An arginine in a loop, flanked by helical stretches carrying more arginines and lysines, marks this site on a HEAT repeat domain-containing protein from Bacillales. The binder was a 94-residue miniprotein that met the site with its third strand and first helix. Every structure and binding effect described here was predicted by computer, not measured.

Target sequence: MQQAEEQSETSPGMEELKRAASRTSNWRERLKAVEALRELGGQPAVDLLTRIVSNDTVHQVQLAAHEALTELGVQAERPAKKTNELVKGTGKILLRIKKSLPAGHSYEAFKEKLKNMRTDVYDIYEGDKGEGFDEWLESTWSSLSGR

Starting binder: MKKKITLKIKLKLVDGVLKIRYEVGIYDEESGNLLLNYMNEFQIDDINEDFIDDLVEIVKEMFENNFGKDLSEKDLKKLEKKFIDTVKDFLKKQ

Backbone model:
Amino acid sequence: MQQAEEQSETSPGMEELKRAASRTSNWRERLKAVEALRELGGQPAVDLLTRIVSNDTVHQVQLAAHEALTELGVQAERPAKKTNELVKGTGKILLRIKKSLPAGHSYEAFKEKLKNMRTDVYDIYEGDKGEGFDEWLESTWSSLSGR
Amino acid sequence: MKKKITLKIKLKLVDGVLKIRYEVGIYDEESGNLLLNYMNEFQIDDINEDFIDDLVEIVKEMFENNFGKDLSEKDLKKLEKKFIDTVKDFLKKQ
Repeated sequence: MQQAEEQSETSPGMEELKRAASRTSNWRERLKAVEALRELGGQPAVDLLTRIVSNDTVHQVQLAAHEALTELGVQAERPAKKTNELVKGTGKILLRIKKSLPAGHSYEAFKEKLKNMRTDVYDIYEGDKGEGFDEWLESTWSSLSGR
Repeated sequence: MKKKITLKIKLKLVDGVLKIRYEVGIYDEESGNLLLNYMNEFQIDDINEDFIDDLVEIVKEMFENNFGKDLSEKDLKKLEKKFIDTVKDFLKKQ
């Protein structure tokens, strides 16, 4: 009888959702984890969603977690959009990547190198800038000193 | 408070590209409760004579940014060394 109950696909467990919602290099995956936590409910899900509202580096993810808490009947402070530096030492990180590429490299080569070598930085800024990500990144890349 | 720190690393070398996926877990040693879980990935496409020095710098920077608020400096350096040693051992077997 227990075997019949286990034959269907099960939803992700709490530990799997904690890993998906952790500080990964994929903000879209964190969004999916927030939705699954909302569906799962219960105090462990509420506790994790509360932490995400306060601490996720991507405003969209913070806002989604806040909305999930509201649907679960939990009142939480609405997250404010940050305007400060999202990653300590962004300029230094981007400059190192630019200097690692041949002189005269394209923006697309720079973007790909950043995504590959610092996927965490790429994720944070892609999630923050949204549709403006390429414009911001190319402008920043152009203004970096060196090659 | 005593913390137990776990590190899981998956490494692949494909056409000269080192692909790295890792997970860090931080637990309260006494209760066993999971305090924090981090999962991240990146790759390095230029394994050359400077590779180890480059890896050290990237890992130090990445781990400070990702775990610096959660781990002591001592624990952070220990995690960095474990990560780098694992990559070195993997590459020796290739």

The first variant was E61L. Glu61, on the binder's first helix, formed salt bridges with the target's Arg96 and Arg118. Relative to the starting design, the replacement was predicted to strongly disfavor complex formation. Leucine only grazed the target's Ile93, and although binder Asp54 picked up Arg96, that apparently could not make up for removing a carboxylate from between arginines.

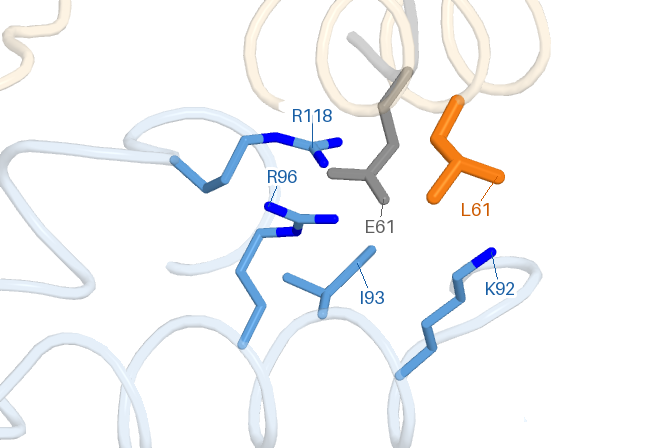
E61L beside target Lys92, Ile93, Arg96 and Arg118, with the old side chain gray, the new one orange and target residues blue. The close-ups each come from a single predicted structure, whose polar contacts are dashed; the description keeps to bonds found in a majority of the models.

Y38N and E61W came together, replacing a third-strand tyrosine that brushed the target's Ser22 and the same salt-bridging glutamate. They yielded a binder modelled to grip far less firmly than the starting design. No reliable pose emerged. Losing the charge at 61 was a plausible cause, though the two replacements were not separated.

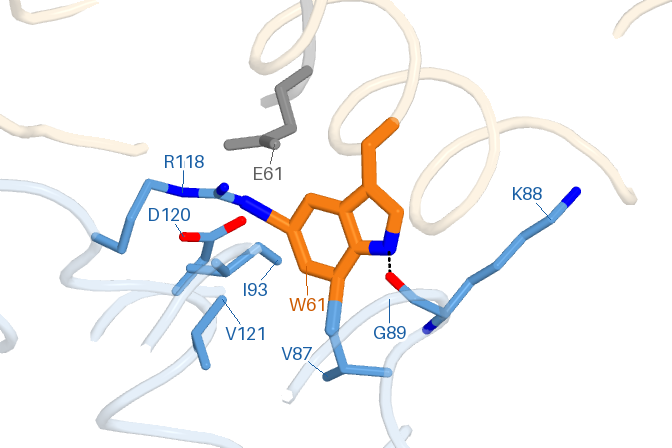
E61W with target Lys88, Ile93, Arg118 and Asp120.

E61K reversed the charge that paired with the target's Arg96 and Arg118. It made for a much worse predicted binder, with no convincing placement on the target. A lysine there would presumably be repelled by the arginines that the glutamate had attracted.

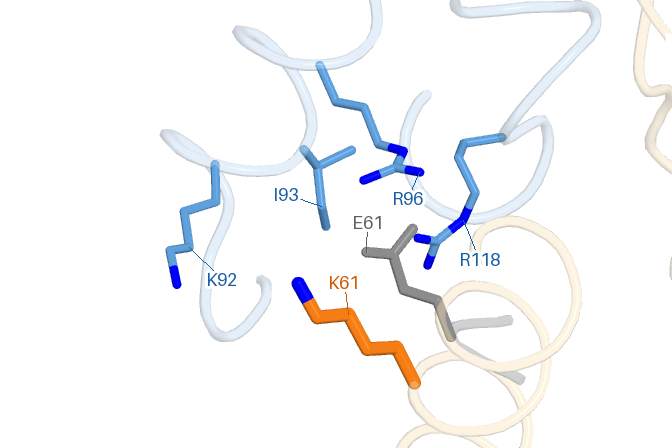
E61K near target Lys92, Ile93, Arg96 and Arg118.

Next were E41D and M62L. Binder Glu41, on the third strand, made a backbone hydrogen bond to target Thr119, while Met62, on the first helix, lay against target Arg118. This variant was expected to bind less tightly than the starting design. Asp41 kept the hydrogen bond and added a salt bridge to target Arg23, and Leu62 still rested on Arg118, so the contacts did not explain the decline.

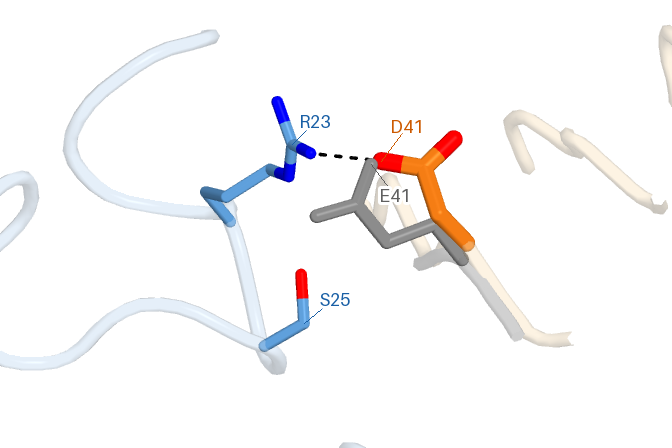
E41D with target Arg23 and Ser25.

M62I changed only the methionine resting on the target's Arg118. It was predicted to be detrimental to binding. Isoleucine kept that contact, and binder Asn40 gained one with target Ser25. A stiff, beta-branched side chain may have suited the helix and its polar surroundings less well than flexible methionine.

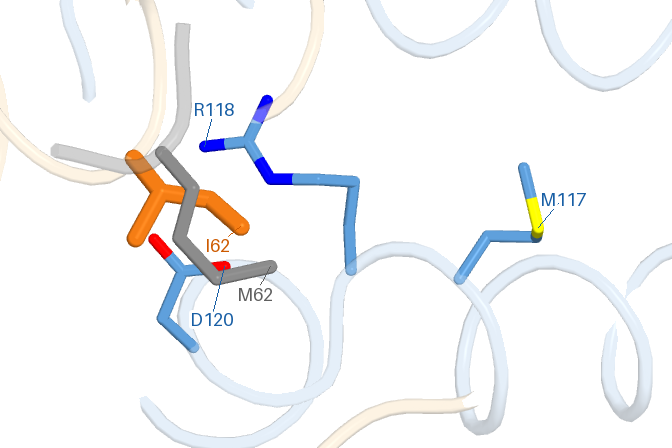
M62I beside target Met117, Arg118 and Asp120.

E61Y put an aromatic ring in place of the glutamate bridging target Arg96 and Arg118. In the model it rendered the binder far less sticky, and no trustworthy pose was found. Tyrosine can stack against arginine, but that seemed a poor substitute for a negative charge.

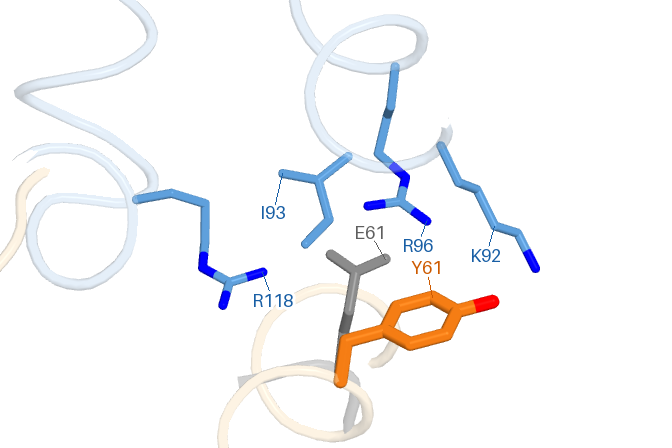
E61Y, laid onto the earlier design's pose, with target Lys92, Ile93, Arg96 and Arg118.

E41R was paired with N65Q. Binder Glu41 had its backbone hydrogen bond to target Thr119, and Asn65, on the first helix, skimmed target Val87, Lys88, Ile93 and Arg118. Relative to the starting design, the pair was computed to disfavor complex formation. Arg41 kept the backbone bond and Gln65 settled against target Val87 and Ile124, but binder Lys69 came close to target Lys82. That repulsion, or the extra positive charge at 41, may have outweighed the new packing.

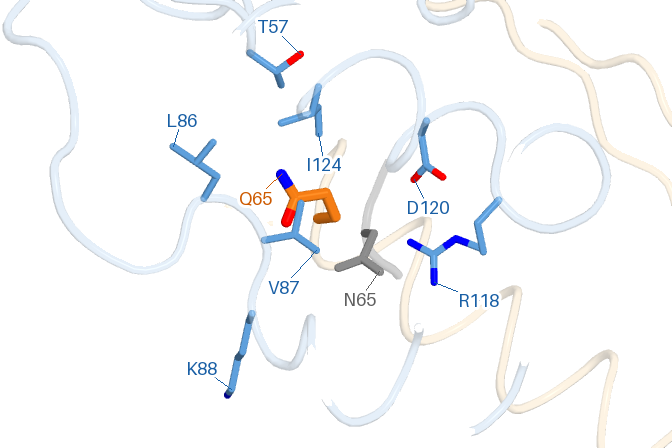
N65Q among target Val87, Lys88, Arg118 and Ile124.

M39Y and M62E replaced the third-strand methionine touching target Arg19 and the helical one touching target Arg118. They yielded a binder predicted to grip less firmly than the starting design. Tyr39 made only glancing contact with the target from Ser22 to Ser25, and Glu62 sat against target Asp120. Those like charges could have hurt, as could the tyrosine; even a largely basic site can have an acidic spot.

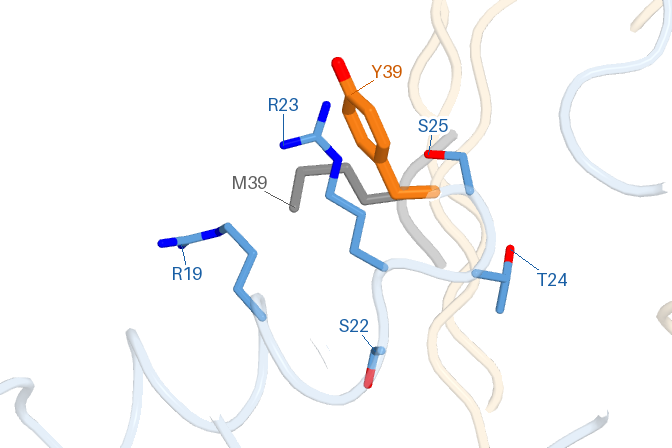
M39Y with target Arg19, Ser22, Arg23, Thr24 and Ser25.

M62Q arrived with F67H, both on the binder's first helix. Met62 lay on target Arg118, while Phe67 had no lasting target contact. The pair made for a better predicted binder and was carried forward as the best design so far. Gln62 rested against target Asp120, and binder Ile58 now packed against Arg118. Binder Met39 lost its contact with target Arg19, and binder Asn66 its hydrogen bond to Asp120. A neutral amide plausibly suited the aspartate, but His67, though it made no steady contact, could have helped indirectly.

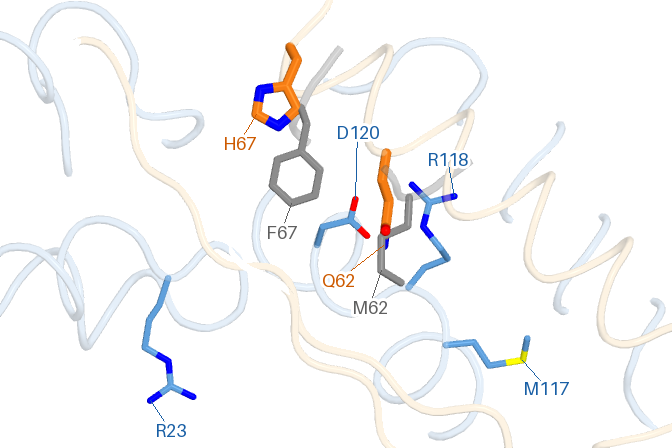
M62Q and F67H with target Arg23, Met117, Arg118 and Asp120.

M39K came next. In the updated complex, binder Met39 made backbone hydrogen bonds with target Ser22 and Thr24 and leaned on Arg23. The variant was expected to bind far less tightly than the best design so far. Lysine preserved the backbone bonds but lost the packing on Arg23, and binder Glu61 lost its bridge to target Arg96. A positive charge beside Arg23 probably unsettled the interface, despite new contacts elsewhere.

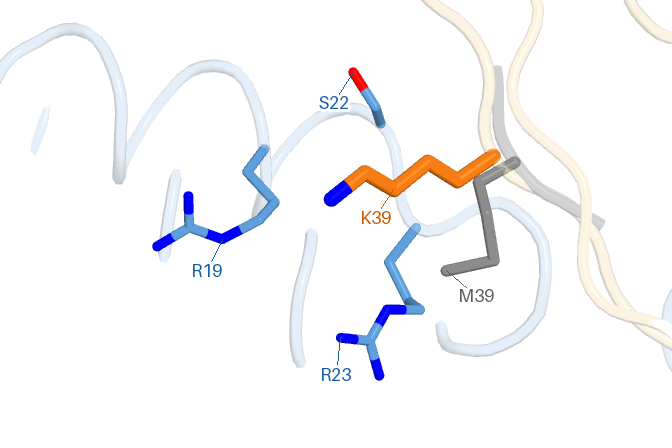
M39K near target Arg19, Ser22 and Arg23.

Y38R replaced the neighboring third-strand tyrosine, which by then rested on target Thr24. It was predicted to be beneficial for binding and joined M62Q and F67H in the best design so far. Arginine kept the Thr24 contact and hydrogen-bonded to the backbone of target Asn55. Binder Leu36 also met Asn55, and Gln62 gained a hydrogen bond to target Asp120. The long side chain seemed to do two jobs, packing with its stem and donating a hydrogen bond with its tip.

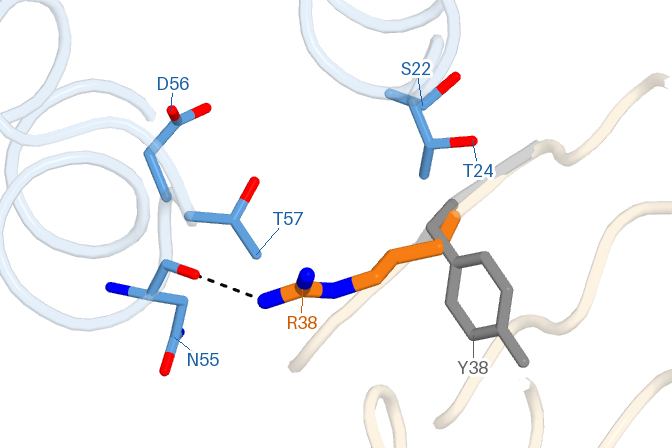
Y38R with target Ser22, Thr24, Asn55, Asp56 and Thr57.

M39T and N66L altered the methionine lying along target Ser22, Arg23 and Thr24, and a first-helix asparagine that no longer had a steady partner. Together they rendered the modelled binder much less sticky than the best design so far. The complex could not be placed with confidence. Threonine may have been too short to cover Arg23, but the leucine could not be ruled out.

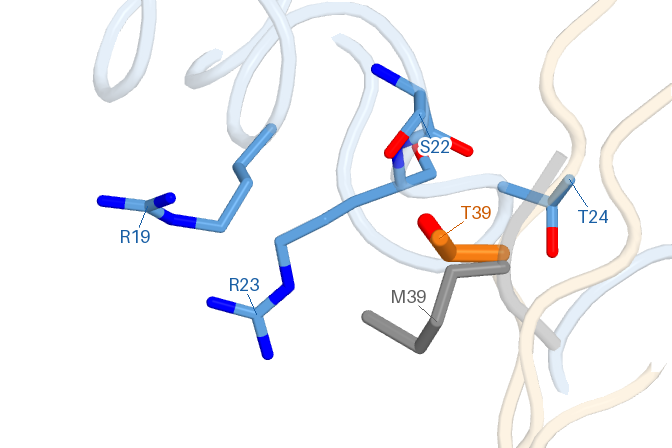
M39T, laid onto the earlier design's pose, with target Arg19, Ser22, Arg23 and Thr24.

D45K reversed the charge of a binder loop residue that formed a salt bridge with target Lys113. Relative to the best design so far, predicted complex formation was essentially unaffected, and the replacement was not kept. Lys45 found no steady partner, while binder Gln43 gained a hydrogen bond to target Asn116. The lost bridge was perhaps exposed to water and worth little, or offset by the new bond.

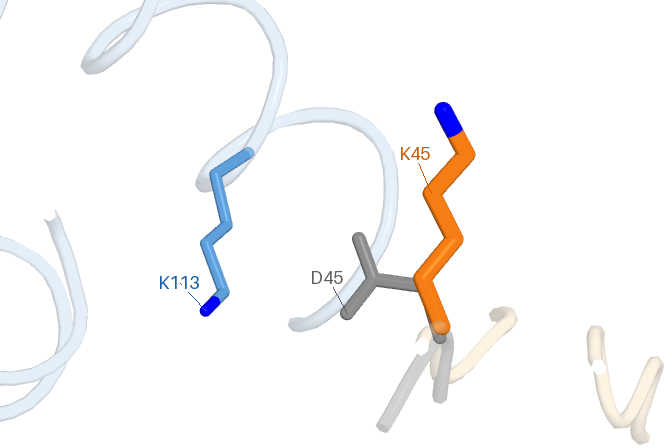
D45K with target Lys113.

E61R replaced the binder glutamate that now bridged target Lys92, Arg96 and Arg118 and touched Ile93. It yielded a binder computed to grip far less firmly than the best design so far. Arginine merely brushed target Lys88 and Arg118, and binder Glu57 lost its bridge to Lys92. Binder Asp54 again reached Arg96, to little apparent avail. As with the other replacements at 61, the missing negative charge was the likely cause.

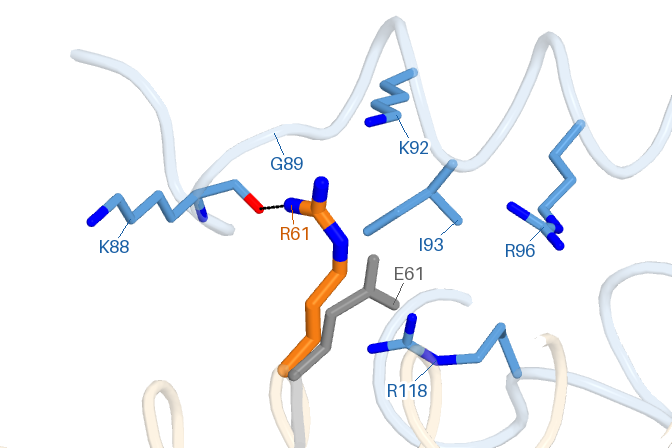
E61R among target Lys88, Lys92, Ile93, Arg96 and Arg118.

M39Y returned, this time with Q62H. Binder Met39 lay along target Ser22 to Thr24, and Gln62 hydrogen-bonded to target Asp120. The pair made for a worse predicted binder than the best design so far. Tyr39 kept the backbone bonds and packed on Ser22 and Arg23. His62 touched target Arg118 and Asp120 without the hydrogen bond, which binder Asn66 made instead. Binder Ile58 lost contact with Arg118, and Leu34 lost its backbone bond to target Arg51. With other contacts gained as well, neither replacement could be singled out.

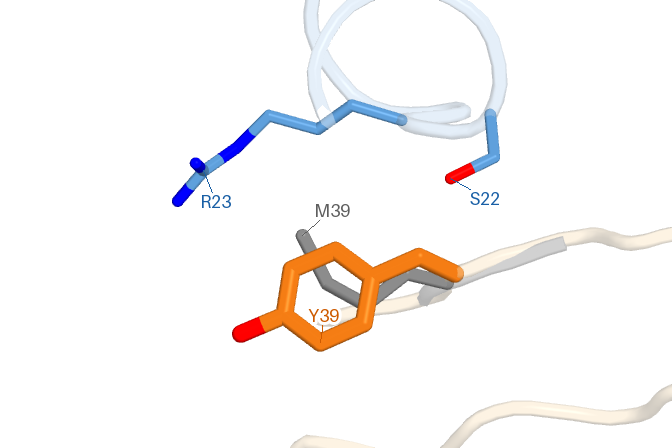
M39Y beside target Ser22 and Arg23.

D70N removed the charge from a first-helix residue with no steady target contact. The variant was expected to bind about as well as the best design so far and was not adopted. Asn70 also stayed clear of the target, which probably explained the indifference.

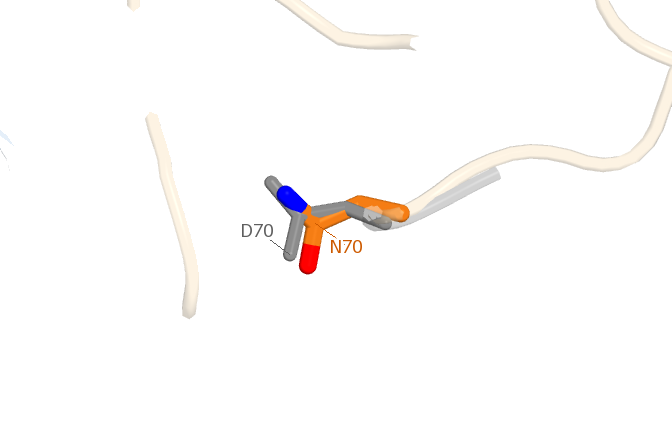
D70N, with no target residue close enough to be drawn.

N37E was combined with K82S. Binder Asn37, on the third strand, rested on target Ser22, and binder Lys82, on the second helix, had no lasting target contact. The pair was predicted to be roughly neutral for binding and was not retained. Glu37 only grazed Ser22, Ser82 remained out of contact, and binder Glu57 lost its bridge to target Lys92. Those contacts appeared dispensable, unless opposing effects cancelled.

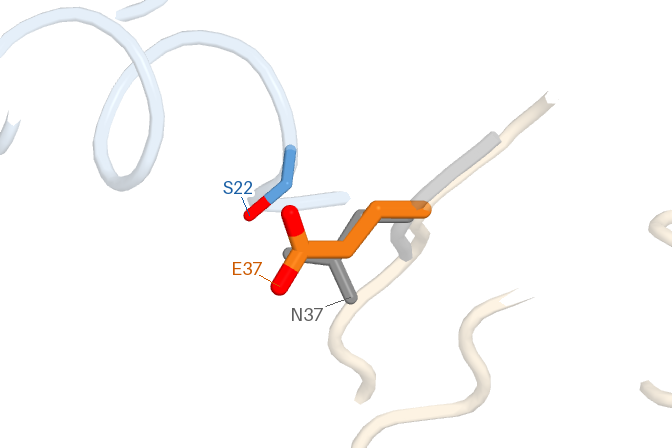
N37E with target Ser22.

The best design overall carried Y38R, M62Q and F67H. It was predicted to bind far better than the starting design, with a confidently modelled interface.

Final binder: MKKKITLKIKLKLVDGVLKIRYEVGIYDEESGNLLLNRMNEFQIDDINEDFIDDLVEIVKEQFENNHGKDLSEKDLKKLEKKFIDTVKDFLKKQ

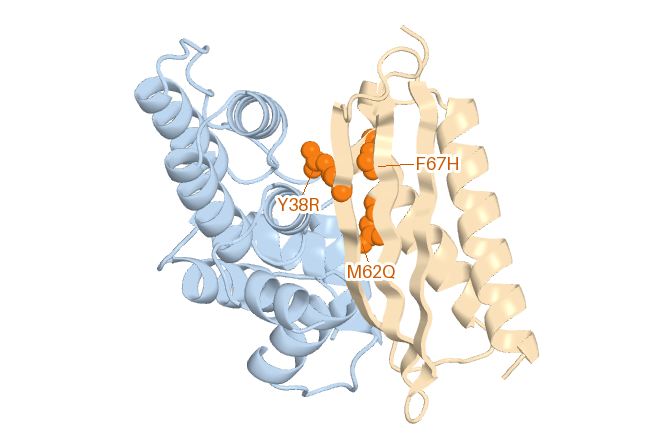
The whole final complex, with the target pale blue, the binder pale orange and side chains that differ from the start as orange spheres.

Above all, the predictions favored glutamate at binder position 61, facing target Lys92, Arg96 and Arg118, with binder Glu57 alongside. Every variant with a hydrophobic, aromatic or positive residue at 61 fared far worse. At 62 they favored glutamine, a neutral hydrogen-bonding partner for target Asp120, although it was introduced only together with His67. Isoleucine there was unfavorable, as were paired variants containing leucine, glutamate or histidine.

Along the third strand, the predictions favored arginine at 38, reaching the backbone of target Asn55, and methionine at 39, covering target Arg23 while its backbone paired with Ser22 and Thr24. Lysine at 39 was the clearest thing to avoid there, and variants containing tyrosine or threonine also declined. Binder Glu41, Phe42 and Gln43 continued the interface against target Thr119, Met117 and Asn116, while binder positions 37, 45, 70 and 82 tolerated the replacements tried. Local fit appeared to matter more than net charge: this basic site favored an acid amid its positive cluster, yet welcomed an arginine where a backbone acceptor lay within reach.